Target, an ArsR/SmtB family transcription factor from Streptomyces: MFKTLGDPVRLQLLMQLAERSGAEAAVHELADVGVSLATVSHHLKRLRCIGLIESRRDGRLIYYRLGVGVRAALMQILHQRSQVNVQ
Starting binder: ENVVEKALKKIKKIFKGDSEMKDIVKEMQDLFKDLKKLIKKKGFSSKKKRKVELSILKVFKRIFKNYLKKKGDKKKAKKVVKIFRKYIKKVQ

The predicted pose of the binder on its target:
Amino acid sequence: MFKTLGDPVRLQLLMQLAERSGAEAAVHELADVGVSLATVSHHLKRLRCIGLIESRRDGRLIYYRLGVGVRAALMQILHQRSQVNVQ
Amino acid sequence: ENVVEKALKKIKKIFKGDSEMKDIVKEMQDLFKDLKKLIKKKGFSSKKKRKVELSILKVFKRIFKNYLKKKGDKKKAKKVVKIFRKYIKKVQ
């Protein structure tokens, strides 16, 4: 996590969603990004409103996932180490 | 000036007087500022940088297209897609 890069909470949340194998998470599954859960929820709703992430309800929980093509774009930037040097 | 920034500036001009669209464009401009810093820190080759920029342009195209279709503004949706396609071709 690169808080010293001036990373806003929105970018950190997008990157966490991109790194998950299922690319989906409820709010409580996201790592601490240095702000309240209410602030995290606000940013997730904002990201959904503009179309960067999508949501689905499963019982009482709301799960967020990256919109079409967003994960692929972010993964090109993140570049997982295990993928680079496997064999 | 980065091609993603150029595309967003053209989109912003189309939507003068549309406060909701201005908010969406500003959010994307702010997000791209952060992404641009991260991309620069990564030190990607020119080829890799273009591939990343291409992916971002395609995501932004989809977002604006979907938003405008949802509002029933098919004329502006076609105009937006045309602008993004122009910059996508420049990156390819």

Every structure, contact and outcome described here is computed, not measured, so any talk of better or worse binding is a prediction.

## Mutant 1: position 34

The starting design is the first baseline, the best design so far. What happens with D to W at position 34, on the binder's helix 2, where D makes only slight contact with the target's G6, P8, R10 and L11?

Result: The mutant scores level with the baseline, which stays in place. W34 sits against the target's G6 and L11. The large aromatic ring finds more to touch than the small acid did, yet the predicted gain is nil, and the contacts don't show what cancels it.

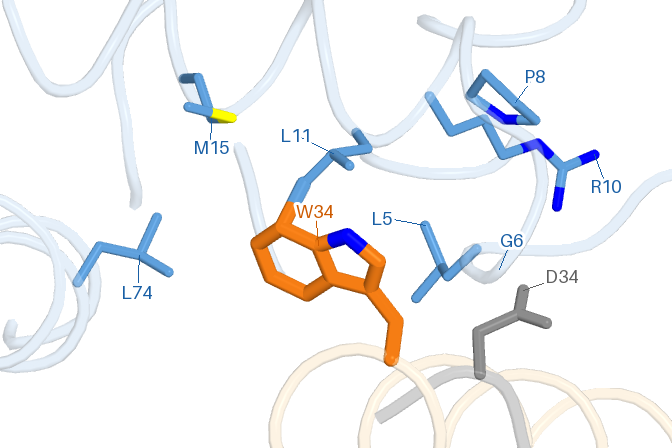
D to W at position 34, with the old side chain in gray, the new one in orange and the target's residues, including G6, P8, R10 and L11, in blue. Only one of the repeated predictions is pictured each time, with dashes for its possible hydrogen bonds; the discussion ignores those that don't recur across predictions.

## Mutant 2: positions 39 and 63

Do two swaps among nonpolar residues matter? One is I to V at position 39 on helix 2, where I rests on the target's I77. The other is I to L at position 63 on helix 3, where I covers the target's G51 and L52.

Result: No real change, and the baseline is kept. V39 still meets I77, and L63 still covers G51 and L52. All four side chains are nonpolar and close in size, which probably explains why the modelled interface holds its level.

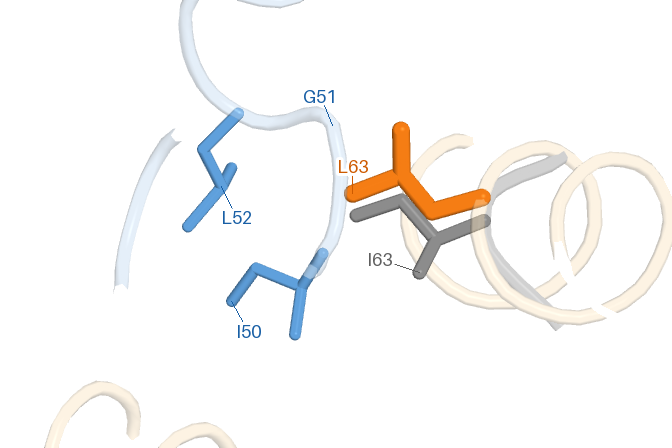
I to L at position 63, beside the target's I50, G51 and L52.

## Mutant 3: position 44

F44 lies in the loop between the binder's helices 2 and 3, against the target's I77. What does F to Y at position 44 do, adding one hydroxyl group to the ring?

Result: The modelled interface deteriorates, so the mutation is dropped. Y44's side chain hydrogen-bonds to the backbone of I77 and leans on Q80, while S55 and V59 lose contacts with the target's A73, G69 and V70. The added polarity probably doesn't repay the nonpolar contact lost.

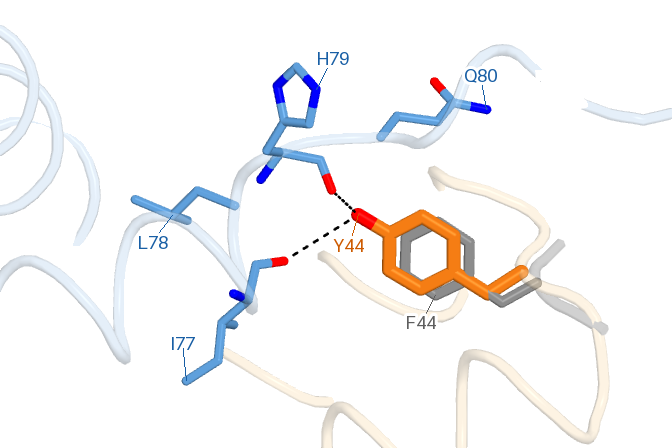
F to Y at position 44, with the old binder laid onto the new pose, near the target's I77, L78, H79 and Q80.

## Mutant 4: positions 34 and 44

Both positions return with different residues. What do D to Q at position 34 and F to M at position 44 do together, given D34's slight contacts around G6 to L11 and F44's contact with I77?

Result: This mutant scores above the baseline and replaces it. Q34's side chain hydrogen-bonds to the backbone of the target's D7, and M44 rests on Q80. Elsewhere, M28 reaches I50 and R62 hydrogen-bonds to the backbone of V68. Q is polar without D's charge, and M is nonpolar and flexible. Either trait may help, but the pair was tried together, so neither mutation can claim the credit.

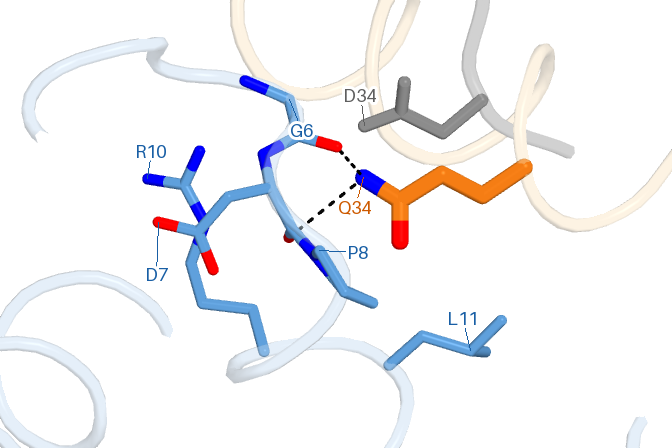
D to Q at position 34, near the target's G6, D7, P8, R10 and L11.

## Mutant 5: position 60

F60, on helix 3, only brushes the target's L52. Does F to W at position 60, a larger aromatic residue, make more of the spot?

Result: It scores below the baseline and is not carried forward. W60 still only brushes L52. The extra bulk gains no firm contact, and the contacts alone don't explain the predicted loss.

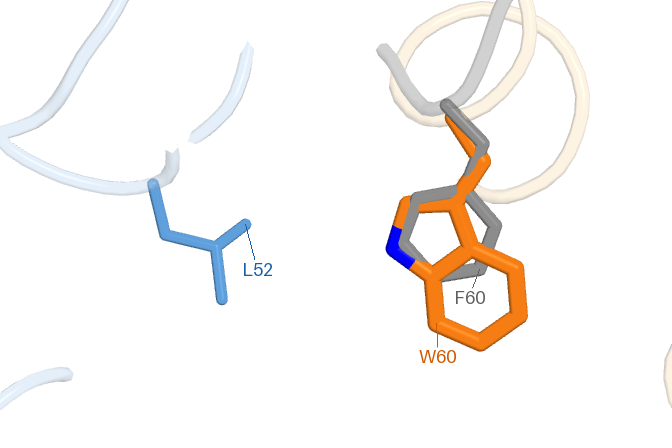
F to W at position 60, beside the target's L52.

## Mutant 6: positions 30 and 52

What follows from D to W at position 30 and V to N at position 52? D30, on helix 2, has no steady contact with the target. V52, on helix 3, lies against Q76 and I77, and its backbone hydrogen-bonds to Q76.

Result: The modelled interface deteriorates badly, and the baseline stands. W30 now leans on the target's R10, and N52 keeps its neighbors and a hydrogen bond to Q76. But L31 lets go of L11 and L14, and L35 shifts from L11 to I77. A polar N beside I77 is a plausible cost, though W30 could equally be responsible.

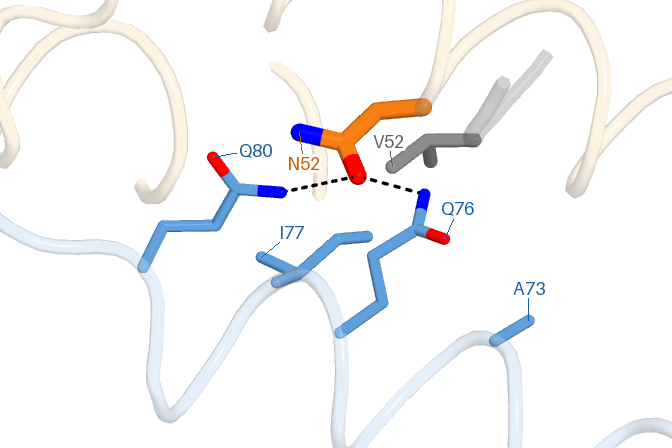
V to N at position 52, near the target's A73, Q76, I77 and Q80.

## Mutant 7: positions 38 and 59

L38, on helix 2, touches the target's M15 and I77, while V59, on helix 3, covers G69 and V70. How do L to I at position 38 and V to D at position 59 fare?

Result: The mutant scores below the baseline and is set aside. I38 keeps I77 but loses M15. D59 stays by G69 and V70, and its side chain hydrogen-bonds to V70's backbone. R62 gives up its hydrogen bond to V68's backbone. A charge placed against nonpolar V70 may well hurt, but the mutations were not separated.

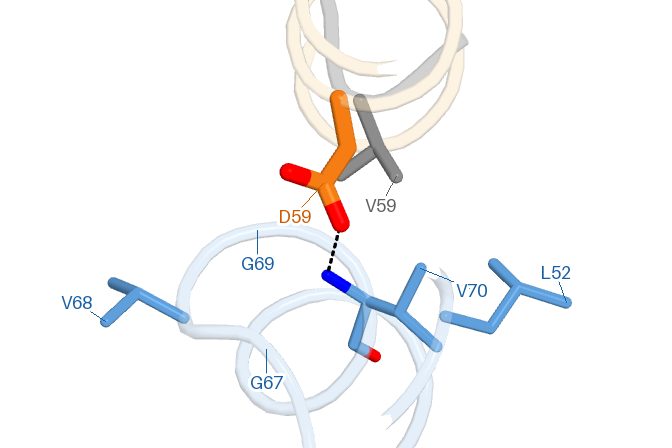
V to D at position 59, near the target's L52, G67, V68, G69 and V70.

## Mutant 8: positions 26 and 59

Would a large aromatic residue suit position 59 better? This mutant has V to Y there, where V covers G69 and V70, and K to Y at position 26 on helix 2, where K has no steady contact with the target.

Result: It scores far below the baseline, which remains. Y26 gains no steady contact. Y59 reaches L52 as well as G69 and V70, and its side chain hydrogen-bonds to G51's backbone. Meanwhile, E27 loses I50, S55 loses its hydrogen bond to Q76, and R62 loses the one to V68's backbone. Y59's bulk may disturb its neighbors, but Y26 could also contribute.

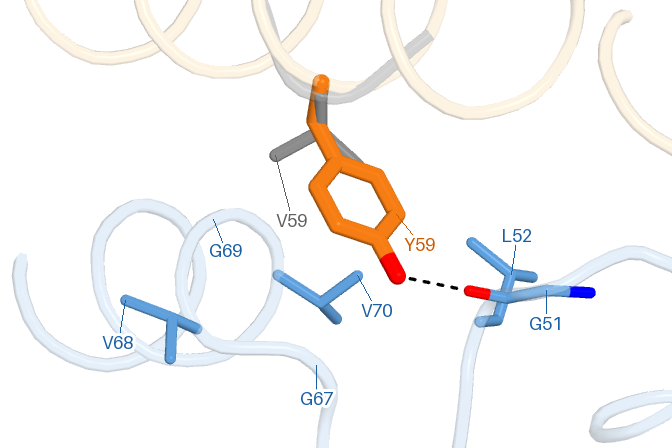
V to Y at position 59, near the target's G51, L52, G67, V68, G69 and V70.

## Mutant 9: position 42

K42, near the end of helix 2, rests on the target's Q80. What does K to L at position 42 do, exchanging a charged side chain for a nonpolar one?

Result: The modelled interface improves, and this mutant becomes the baseline. L42 touches Q80 and R81, and its backbone hydrogen-bonds to Q80. Q34 now also meets P8, and M44 meets Q76. Since this is a single mutation, the predicted gain belongs to it. Losing a positive charge close to the target's positive R81 is a likely reason.

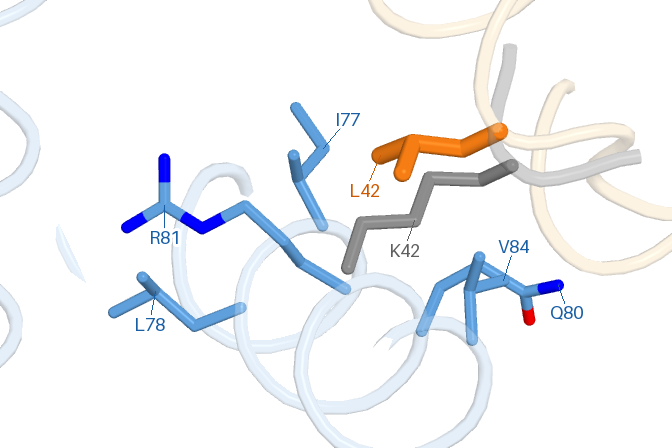
K to L at position 42, near the target's I77, L78, Q80, R81 and V84.

## Mutant 10: positions 27 and 34

E27, on helix 2, forms salt bridges with the target's R10 and R46 and touches I50. Q34 rests on D7 and P8. Can E to D at position 27 and Q to T at position 34 replace them?

Result: The score barely moves, and the baseline is retained. D27 keeps both salt bridges and I50, while T34 touches P8 and L11. Keeping the negative charge at position 27 probably accounts for much of this tolerance.

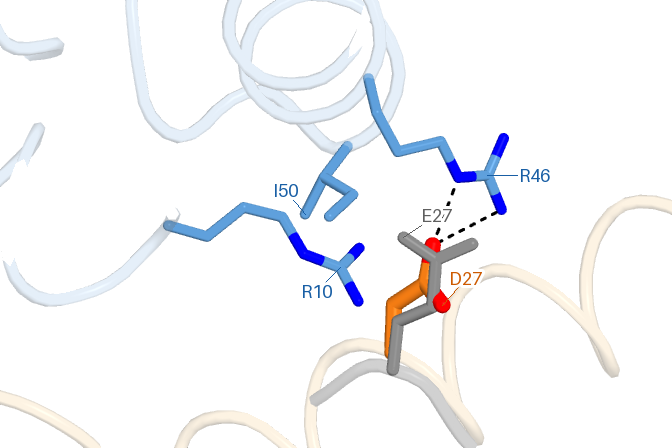
E to D at position 27, with the target's R10, R46 and I50.

## Mutant 11: positions 35 and 63

Two nonpolar residues become polar here: L to E at position 35 on helix 2, where L sits on I77, and I to T at position 63 on helix 3, where I sits on G51. Does the interface tolerate it?

Result: It scores far below the baseline and goes no further. The model no longer places the binder on the target dependably, so no new contacts can be read. Charge at one nonpolar contact and polarity at another are likely causes, in unknown proportion.

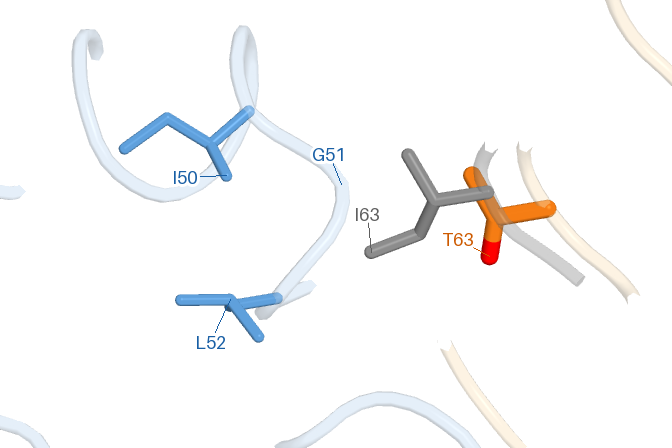
I to T at position 63, laid onto the earlier design's pose, near the target's I50, G51 and L52.

## Mutant 12: position 34

Q34 touches the target's D7 and P8. What does Q to R at position 34 do, bringing a longer, positively charged side chain?

Result: The mutant scores below the baseline, so Q34 stays. R34 keeps D7 and P8, and its side chain hydrogen-bonds to G6's backbone. Even with that added bond the prediction is poorer; perhaps the charge or the length fits badly here.

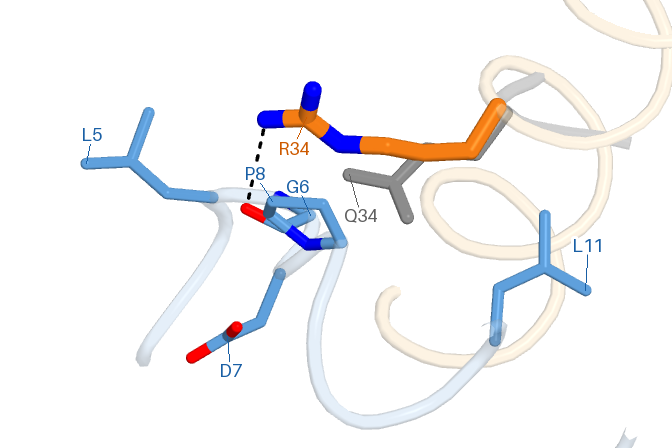
Q to R at position 34, near the target's L5, G6, D7, P8 and L11.

## Mutant 13: positions 34 and 42

What if position 34 turns nonpolar, Q to I, while position 42 goes back from L to K? Q34 touches D7 and P8; L42 touches Q80 and R81, with its backbone hydrogen-bonded to Q80.

Result: The modelled interface deteriorates sharply, leaving the baseline unchanged. I34 moves onto L11, and K42 keeps only loose contact with I77, L78, Q80 and R81. M44 and K51 both lose Q76. Restoring the charge near R81 probably hurts; how much I34 adds is unclear.

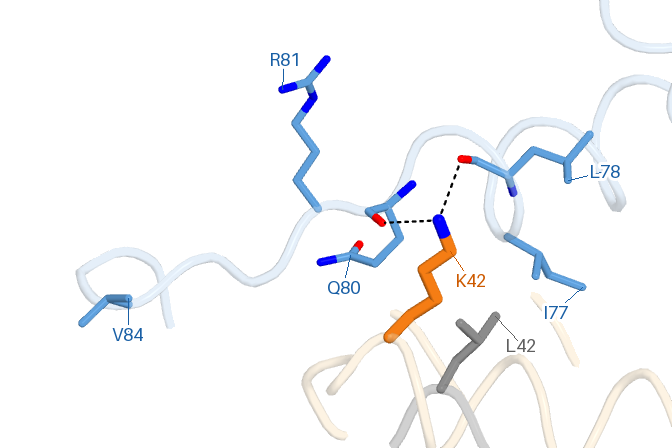
L to K at position 42, near the target's I77, L78, Q80, R81 and V84.

## Mutant 14: positions 31 and 38

L31, on helix 2, lies loosely among the target's R10, L11, L47, I50 and L52, and L38 sits on I77. How do L to Y at position 31 and L to V at position 38 fare?

Result: Far below the baseline, and neither mutation is kept. Y31 presses on L11, L14 and L52, but V38 has only light contact with D7, L11 and I77, and M28 loses I50. V's smaller side chain may leave I77 poorly covered, while Y brings bulk and polarity to a nonpolar area. The two effects can't be separated.

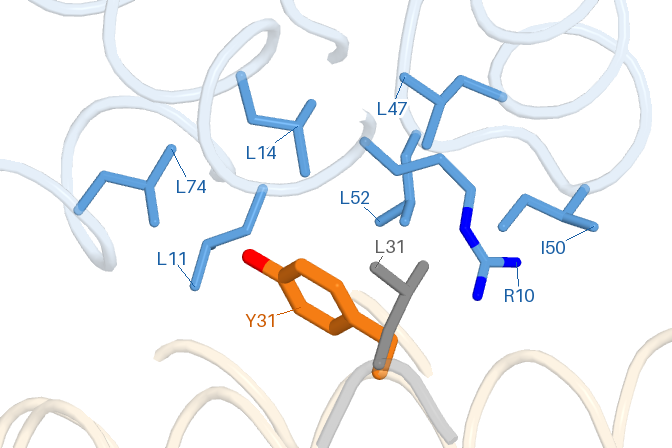
L to Y at position 31, near the target's R10, L11, L14, L47, I50, L52 and L74.

## Mutant 15: positions 23 and 55

What do D to E at position 23 and S to K at position 55 do? D23, on helix 2, has no steady contact with the target, and S55, on helix 3, rests on A73.

Result: This one scores above the baseline and takes its place. E23 lightly touches L5 and R46, and K55 covers both A72 and A73. K's longer side chain probably extends the contact there, but the mutations came together, so the credit stays shared.

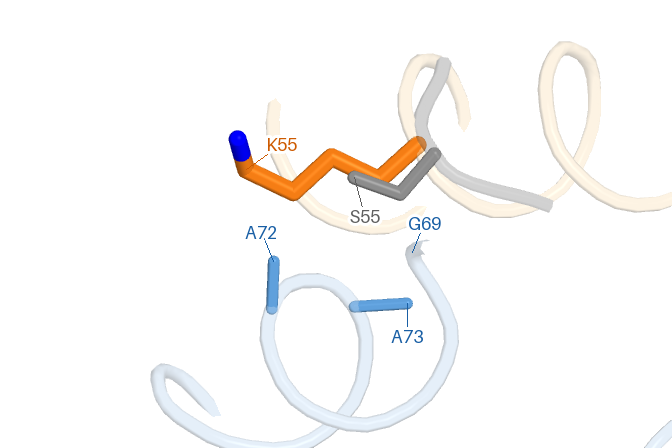
S to K at position 55, near the target's G69, A72 and A73.

## Mutant 16: positions 27 and 30

E27 holds its salt bridges with R10 and R46 and touches L5 and I50, and D30 now touches L5. What happens with E to F at position 27 and D to V at position 30?

Result: The mutant scores below the baseline and is discarded. F27 touches R10, L47 and I50, and V30 has no steady contact. F carries no charge, so both salt bridges are gone, a likely cause of the predicted loss, though V30 may share in it.

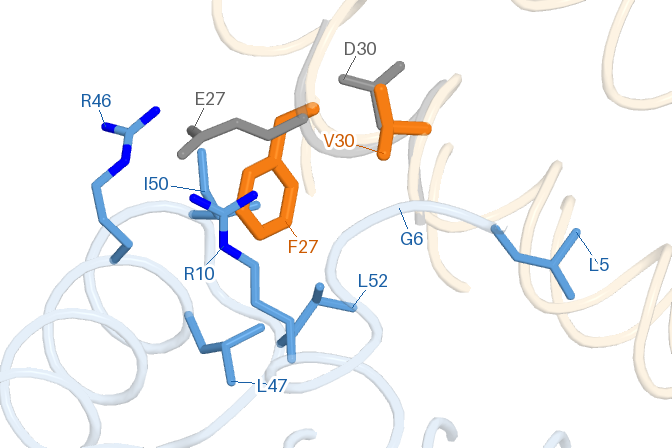
E to F at position 27 and D to V at position 30, near the target's L5, G6, R10, R46, L47, I50 and L52.

## Mutant 17: positions 30 and 60

Can position 30 do without its charge? This mutant has D to A there, where D touches L5, and F to Y at position 60, where F brushes L52.

Result: The score is essentially unchanged, and the baseline carries on. A30 still touches L5, and Y60 still brushes L52. With both contacts preserved, it seems that neither D30's charge nor F60's exact ring matters much.

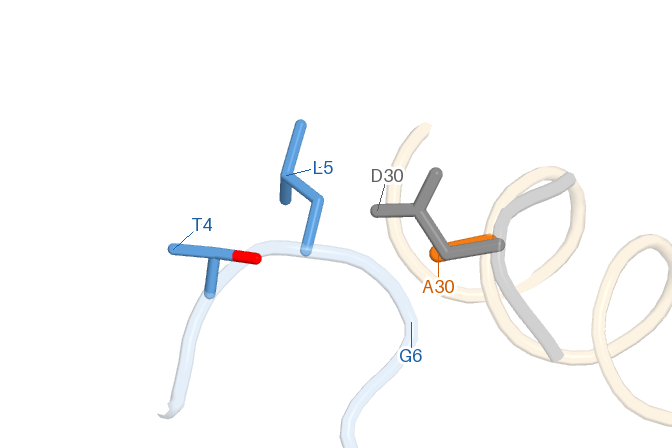
D to A at position 30, near the target's T4, L5 and G6.

## Mutant 18: positions 42 and 48

L42 touches Q80, R81 and V84, with its backbone hydrogen-bonded to Q80, and K48, on helix 3, hydrogen-bonds to Q80. What do L to K at position 42 and K to A at position 48 do?

Result: The modelled interface deteriorates, so both mutations are rejected. K42 and A48 keep only light contacts, and M44 loses Q76. The charge returning near R81 and the loss of K48's hydrogen bond are both plausible reasons.

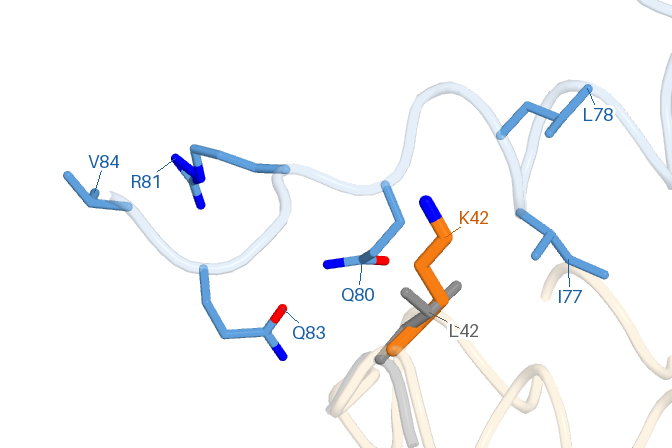
L to K at position 42, near the target's I77, L78, Q80, R81, Q83 and V84.

## Where does the series end?

Mutant 15 remains the best design, predicted to be far better than the start. It carries Q34, M44, L42, E23 and K55.

Final binder: ENVVEKALKKIKKIFKGDSEMKEIVKEMQDLFKQLKKLIKKLGMSSKKKRKVELKILKVFKRIFKNYLKKKGDKKKAKKVVKIFRKYIKKVQ

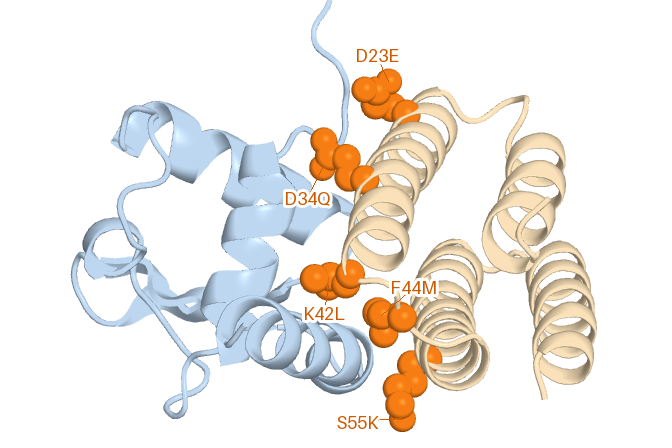
The whole final complex, with the target in pale blue, the binder in pale orange and the side chains that differ from the start as orange spheres.

## What does this target want from a binder?

The predictions favor a nonpolar core on helix 2, with L31, L35 and L38 set against the target's L11, L14 and I77. Every mutant that altered one of these scored lower, though always alongside a second mutation. I39 accepts V without loss.

L42 is the clearest lesson: K to L helped alone, and both mutants that restored K fell. Near R81, a nonpolar side chain is favored over a positive one.

At position 27, a negative charge facing R10 and R46 is favored; D serves as well as E, while F came with a loss. At position 34, small neutral polar residues, Q or T, look suitable, and R does not.

In the loop, M44 appears in the best design and Y44 scored lower. On helix 3, V59 seems best kept, since mutants with D or Y there fell, and position 63 accepts L but probably not T. K55 over A72 and A73 looks promising, though not proven alone. At position 60, W is best avoided.

Above all, avoid charge or added polarity against the nonpolar patches, and don't count on a new hydrogen bond or a bigger ring to make up for a disturbed fit.